# A nanobody against the helix-turn-helix domain of a Rhodococcus resolvase

A tryptophan in a loop is the landmark of this site on the helix-turn-helix domain of a Rhodococcus resolvase. Nearby lie another tryptophan, on a strand, and an arginine, on a helix.

Target sequence: MALAALEPKDLLAVWSLDRLAHSLAHLLDTVDRIRDKGAGLWSISEDIDTADPDTGPPILEIFAALKDCQRAIRREDALIGLAAARRRGRVGGRPPALTDTAVAQARTMKAHGATVTEIAGVLGVARSTVHRCLA

Starting nanobody: QVQLVESGGGLVQAGGSLRLSCAASGYIFSIFAMGWYRQAPGKERELVAGINSGGDDIYYADSVKGRFTISRDNAKNTVYLQMNSLKPEDTAVYYCAAFDLFRPSYTYWGQGTQVTVSS

A model of the two together, with the target as the first chain:
Amino acid sequence: MALAALEPKDLLAVWSLDRLAHSLAHLLDTVDRIRDKGAGLWSISEDIDTADPDTGPPILEIFAALKDCQRAIRREDALIGLAAARRRGRVGGRPPALTDTAVAQARTMKAHGATVTEIAGVLGVARSTVHRCLA
Amino acid sequence: QVQLVESGGGLVQAGGSLRLSCAASGYIFSIFAMGWYRQAPGKERELVAGINSGGDDIYYADSVKGRFTISRDNAKNTVYLQMNSLKPEDTAVYYCAAFDLFRPSYTYWGQGTQVTVSS
Repeated sequence: MALAALEPKDLLAVWSLDRLAHSLAHLLDTVDRIRDKGAGLWSISEDIDTADPDTGPPILEIFAALKDCQRAIRREDALIGLAAARRRGRVGGRPPALTDTAVAQARTMKAHGATVTEIAGVLGVARSTVHRCLA
Repeated sequence: QVQLVESGGGLVQAGGSLRLSCAASGYIFSIFAMGWYRQAPGKERELVAGINSGGDDIYYADSVKGRFTISRDNAKNTVYLQMNSLKPEDTAVYYCAAFDLFRPSYTYWGQGTQVTVSS
């Protein structure tokens, strides 16, 4: 069915959701396009009818929530990729060493009974960095 | 006003075949999309096959693809489900359905016919 032909208050009927799209992302975009045109969707096998006054609005809210979740996941994947590229671009990938002042502070804190976790928190570094420093 | 009457159910051994028929009464059979649902005890009703009014858009559930064939004869106001290579898990009450796509959307149901597949 051509989405471009949909008009307000039309009902697009399909046998199942997989007739609309080949991925969840494509499906969510397609449902948005249908809604933006003021049309309804009836997917028969799943018993989904977005134009039903009782069941339609909660279904559309779920689709909207899934689309928001998908955007959040895409952003997280992009940030993970940027972090990985940054590490590769800094040949060796080793975290910056603690300054001499920070090392002295870590040793003083340890001498006064601070845990590695507490020291890492104060210095803003990973626990493994503190372990190496204090070894 | 639309009445749907299923027939052709029964007891069959695994690997066997049955042909279900659904006779519709009403002047406008040719404009309805038609379907077959099934419901096993303790399970939700599921659409197993569907056919549009023109006969050129057909749906099968994955569990029946290649084994079941839906067809329609608009001159006789009848929709058929040919069920081949039947398995015990096909045991269910089978319902004929007619889908009215004009507003408001509506589904007409038959009374059902029992299909039992023994091992």

Structures and outcomes here are computed rather than measured, with each substitution's effect inferred from the predicted interface. Numbering runs sequentially along each chain and follows no antibody scheme.

At the start, the target's loop tryptophan, Trp15, meets the binder's Ala33, Leu47, Tyr59 and Phe99. CDR2 reaches target Arg19, while CDR3 lies across target Trp42. Each variant is made from and compared with the working design, meaning the best so far.

## CDR3 and CDR2 around the tryptophans

S105F replaces a CDR3 serine that rests against target Trp42 and hydrogen-bonds to Asp49. With S105F, the nanobody likely ranks far below the working design as a binder. No reliable pose emerges, but a phenyl ring cannot make the hydrogen bonds of a hydroxyl and may be too bulky here. Ser105 stays.

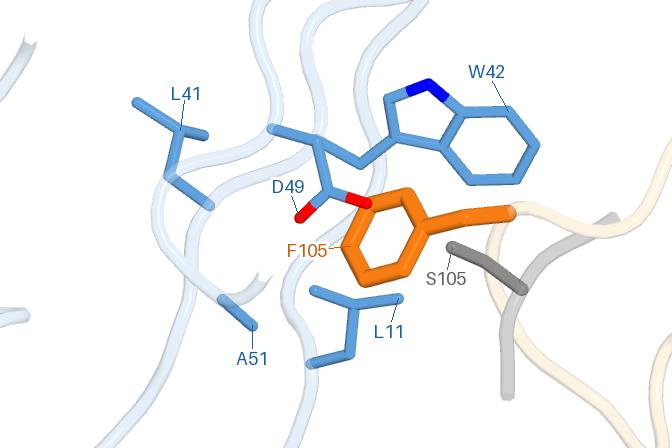
S105F laid onto the earlier pose, with the old side chain gray, the new one orange, and target residues including Trp42 and Asp49 blue. In every panel, a dashed line is a polar contact in that particular model; only those that persist from model to model count as bonds in the text.

I51Y+F99A changes CDR2's Ile51, which only grazes target Trp15, and CDR3's Phe99, which nestles against target Trp15, Trp42 and Ile44. This variant looks like a far worse binder in the prediction and is dropped. It cannot be placed with confidence. I suspect the missing ring, though the pair does not separate the two effects.

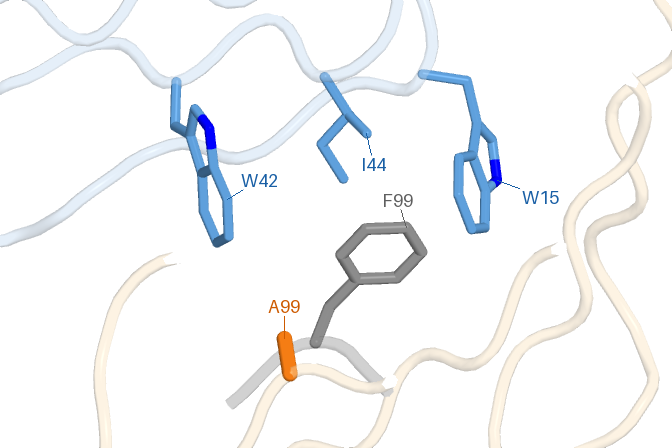
F99A laid onto the earlier pose, beside target Trp15, Trp42 and Ile44.

D57N alters the CDR2 aspartate that forms a salt bridge with target Arg19. It is predicted to underperform the working design by a wide margin, so Asp57 remains. The pose becomes uncertain. Asparagine has nearly the same shape but is neutral, which suggests that the charge matters.

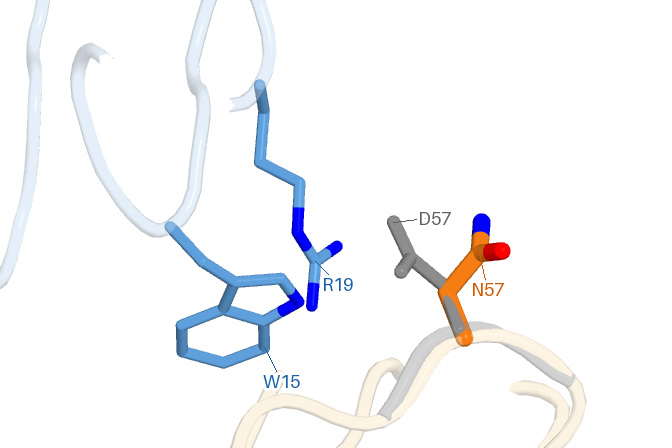
D57N overlaid on the earlier pose, with target Trp15 and Arg19.

F99M puts a flexible thioether in place of the CDR3 ring that touches target Trp15, Trp42 and Ile44. With F99M, the binder likely ranks alongside the working design, which keeps Phe99. Methionine reaches the same residues, so a large hydrophobic side chain seems sufficient without being aromatic. Elsewhere, binder Pro104 settles against target Trp42, while binder Ser105 lets go of Trp42 and Asp49.

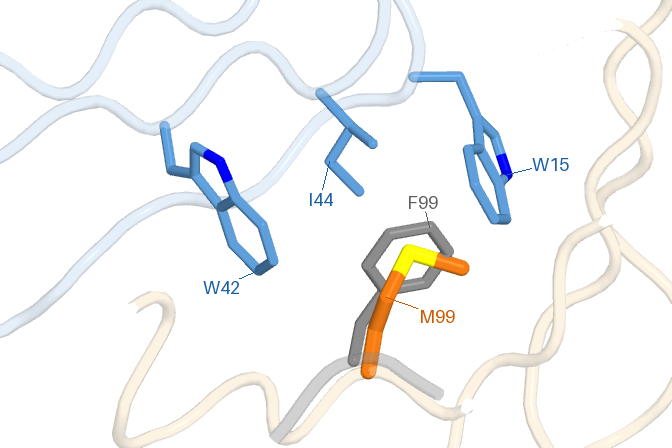
F99M with target Trp15, Trp42 and Ile44.

F99G removes that same side chain from among the target's tryptophans and Ile44. The modelled variant looks like a far worse binder and is set aside. No convincing complex forms. Glycine probably leaves the hydrophobic patch unfilled and may also loosen CDR3.

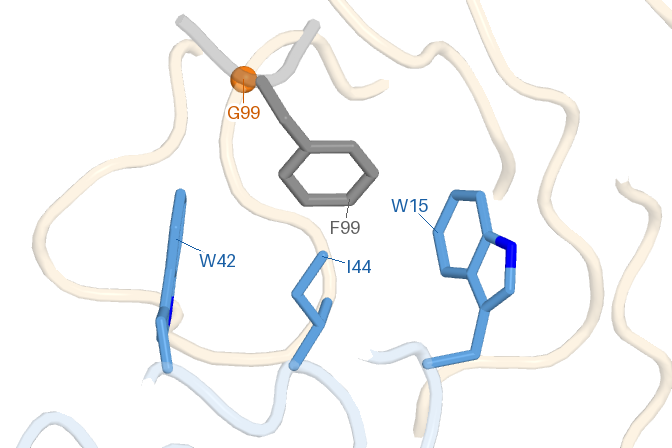
F99G laid onto the earlier pose, near target Trp15, Trp42 and Ile44.

## CDR2 beside Arg19 and Trp15

D57E lengthens the binder's salt-bridge partner for target Arg19 by one methylene. It is expected to fall far short of the working design and is not kept. There is no dependable pose to inspect. Taken with D57N, this suggests that the site needs both the negative charge and aspartate's particular reach.

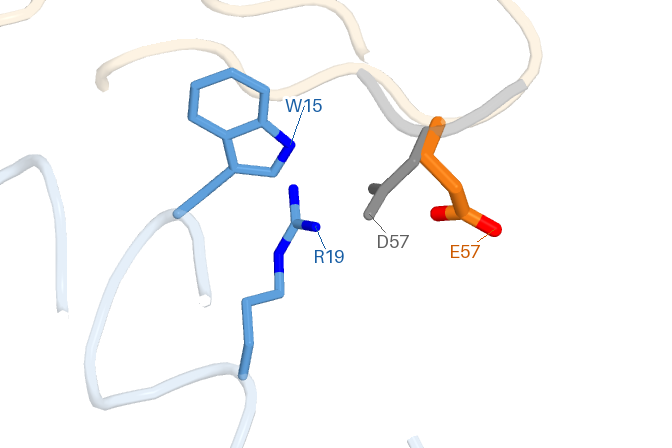
D57E overlaid on the earlier pose, with target Trp15 and Arg19.

Y59L swaps out the CDR2 tyrosine that leans on target Trp15. With Y59L, the binder likely ranks far below the working design, and Tyr59 stays. Its placement is unresolved, but branched leucine is plausibly a poor stand-in for a broad, flat ring against an indole.

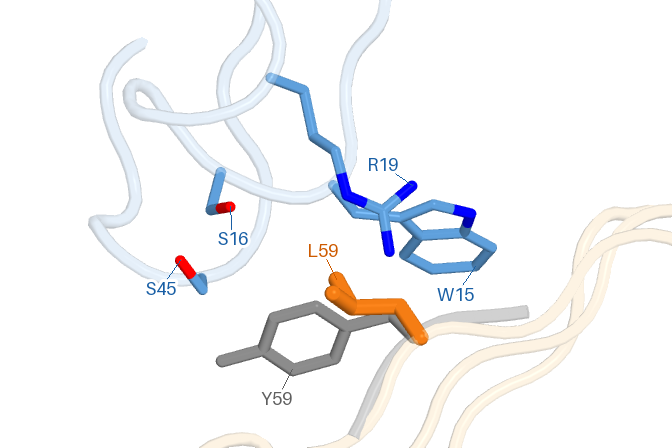
Y59L laid onto the earlier pose, with target Trp15, Ser16, Arg19 and Ser45.

## CDR1 and the backbone contacts

F29S changes a CDR1 phenylalanine that has no consistent contact with the target. The F29S variant looks like a far better binder in the prediction and becomes the working design. Ser29 makes no lasting contact either, but binder Phe32 now lies against target Ala13, Trp42 and Ile44, while binder Leu101 leaves Ala13. The effect is presumably indirect, with CDR1 rearranging to present Phe32.

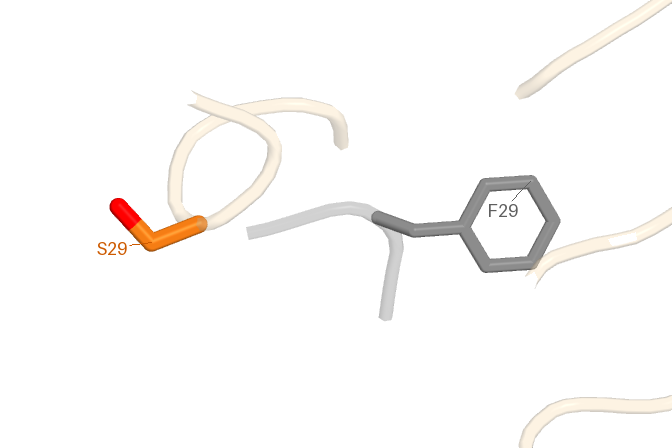
F29S with the old binder laid onto the new pose and no target residue near enough to draw.

I58T+S105G alters CDR2's Ile58, whose backbone hydrogen-bonds to target Arg19, and CDR3's Ser105, which now touches target Asp49 and makes a backbone hydrogen bond to it. The pair is predicted to outperform the working design, and both substitutions are carried forward. These backbone bonds survive, although binder Asp57 loses its hydrogen bonding to target Trp15. Glycine might ease the loop's fit, but the contacts do not explain the gain, and neither substitution can be credited alone.

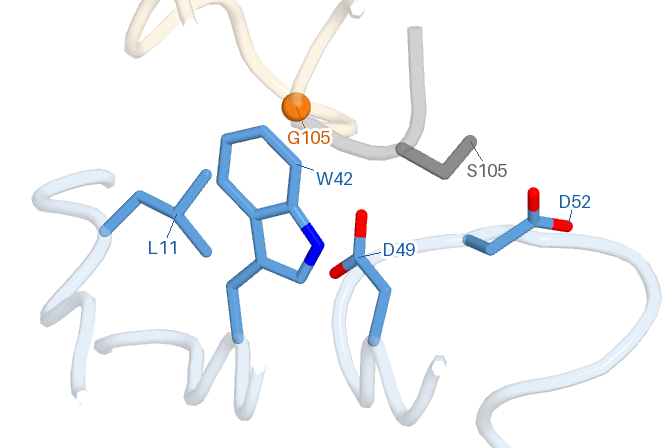
S105G with target Leu11, Trp42, Asp49 and Asp52.

## The Trp42 patch and its flanking loops

F99K introduces a positive charge where the binder's phenylalanine meets target Trp15, Trp42 and Ile44. With F99K, the binder likely ranks far below the working design, so Phe99 is retained. Lys99 touches only Trp42. Binder Leu101 loses target Leu11 and Trp42, and binder Arg103 loses its hydrogen bond to target Lys9, while binder Pro104 picks up Leu11. The cost of burying a charge probably displaces the loop.

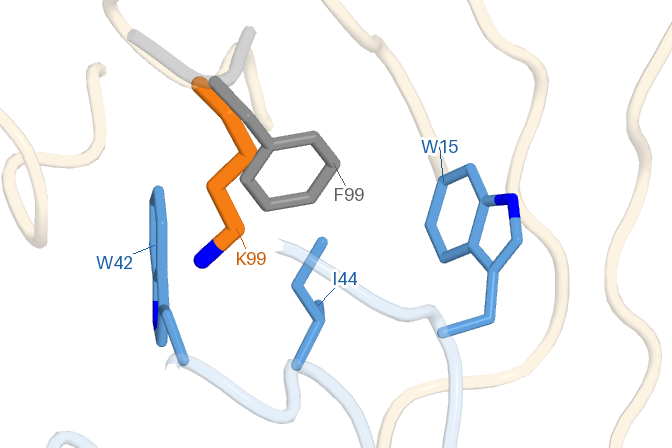
F99K with target Trp15, Trp42 and Ile44.

R103Y replaces the CDR3 arginine that contacts target Lys9 and Ala51 and hydrogen-bonds to the Lys9 backbone. The computed variant looks like a better binder and becomes the working design. Tyr103 gives up the hydrogen bond but lies against target Lys9, Asp10 and Ala51, and binder Pro104 also gains Ala51. A ring may cover these loops better, and removing a positive charge beside a lysine could help.

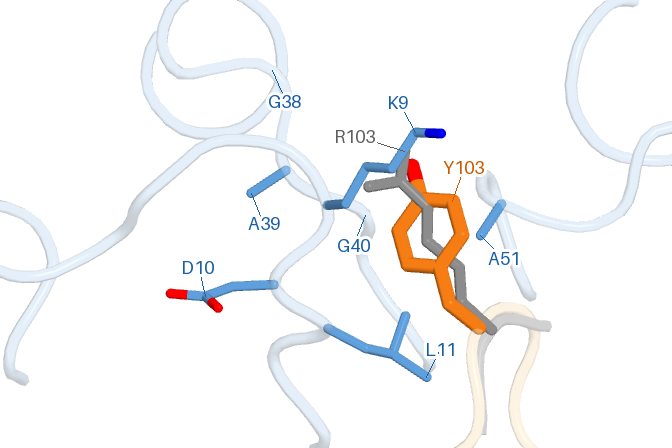
R103Y with target residues including Lys9, Asp10 and Ala51.

N52D+F99K changes CDR2's Asn52, which just brushes target Trp15, together with Phe99 on the target's tryptophans and Ile44. The pair is predicted to underperform the working design severely and is discarded. No trustworthy pose results. Lysine's earlier showing could account for this, leaving the effect of Asp52 unknown.

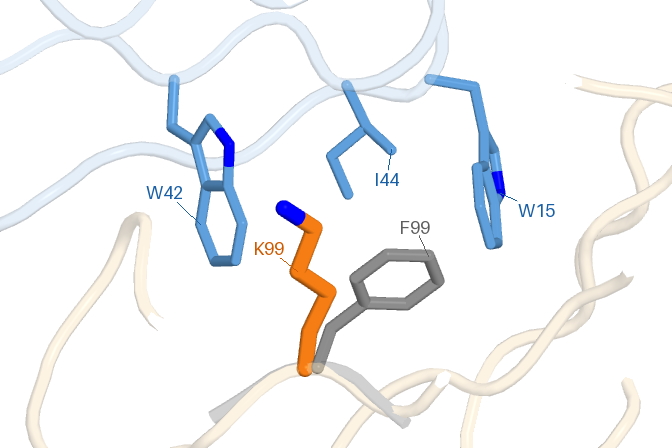
F99K laid onto the earlier pose, with target Trp15, Trp42 and Ile44.

L101P replaces the CDR3 leucine now resting on target Leu11 and Trp42. With L101P, the binder likely ranks far below the working design, and Leu101 stays. Proline makes no sustained contact, and binder Phe32 comes away from target Ala13, Trp42 and Ile44, though binder Pro104 reaches Leu11. Proline's short reach and constrained backbone probably reshape CDR3 and disturb neighbouring CDR1.

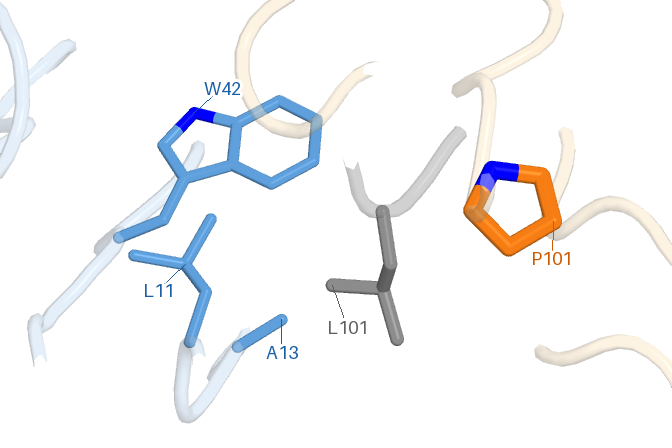
L101P with target Leu11, Ala13 and Trp42.

F32T+G105T changes CDR1's Phe32, seated on target Ala13, Trp42 and Ile44, and CDR3's Gly105, whose backbone bonds to target Asp49. This variant looks like a far worse binder when modelled, and neither substitution is kept. It finds no well-defined position on the target. Lost aromatic packing, crowding at position 105, or both could be responsible.

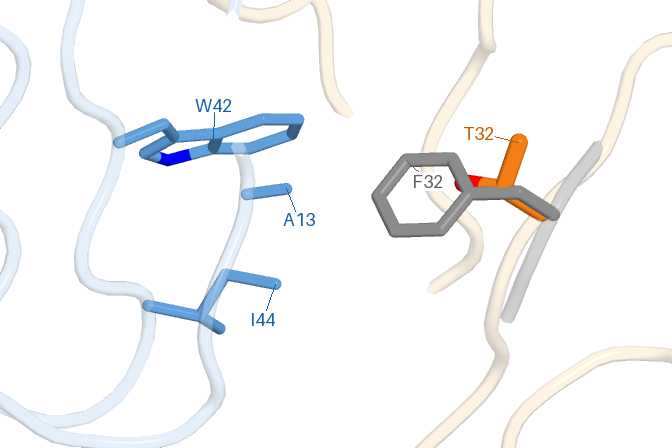
F32T overlaid on the earlier pose, with target Ala13, Trp42 and Ile44.

T58Y+P104Y replaces CDR2's Thr58, bonded through its backbone to target Arg19, and CDR3's Pro104, which touches target Ala51 and Asp52. The pair is expected to underperform the working design and is not adopted. Tyr58 keeps the backbone bond, and Tyr104 adds target Pro53 to proline's contacts, but binder Tyr103 loses target Lys9, Asp10 and Ala51. The ring at 104 may dislodge its neighbour, although a contribution from Tyr58 cannot be excluded.

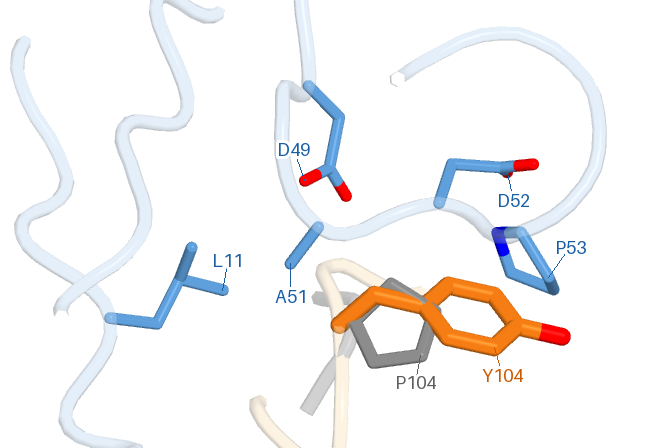
P104Y with target residues including Ala51, Asp52 and Pro53.

## The whole interface

The best design carries F29S+I58T+R103Y+S105G. It is predicted to bind far better than the starting nanobody, with a confidently modelled interface.

Final sequence: QVQLVESGGGLVQAGGSLRLSCAASGYISSIFAMGWYRQAPGKERELVAGINSGGDDTYYADSVKGRFTISRDNAKNTVYLQMNSLKPEDTAVYYCAAFDLFYPGYTYWGQGTQVTVSS

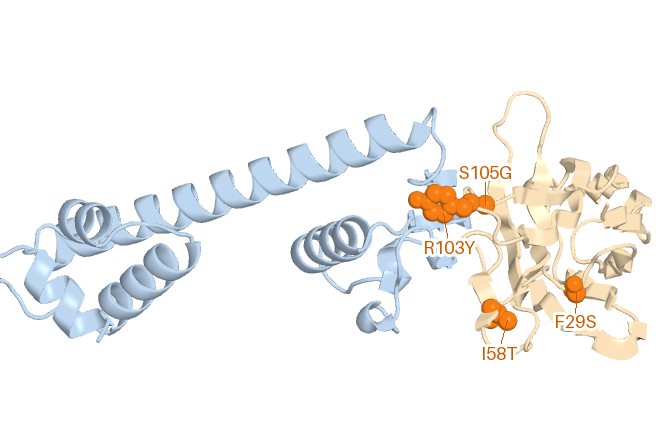
The final complex, with the target pale blue, the binder pale orange, and side chains that differ from the start as orange spheres.

The predictions favor broad hydrophobic cover over target Trp15, Trp42 and Ile44. On the binder, that means phenylalanine or methionine at 99, tyrosine at 59 and leucine at 101, accompanied by Phe32, Ala33 and framework Leu47. Serine at 29, outside the contact surface, appears to help Phe32 engage.

At the edges, they favor aspartate at 57 opposite target Arg19, and tyrosine at 103 against target Lys9, Asp10 and Ala51. Binder positions 58 and 105 hydrogen-bond through their backbones, with threonine and glycine favored as a pair, while Pro104 meets the target's Ala51 and Asp52.

They argue against emptying position 99 or putting lysine there, neutralizing or lengthening Asp57, and placing leucine at 59, proline at 101 or a bulky ring at 105. Threonines at 32 and 105, and tyrosines at 58 and 104, are disfavored as pairs, with their individual effects unresolved.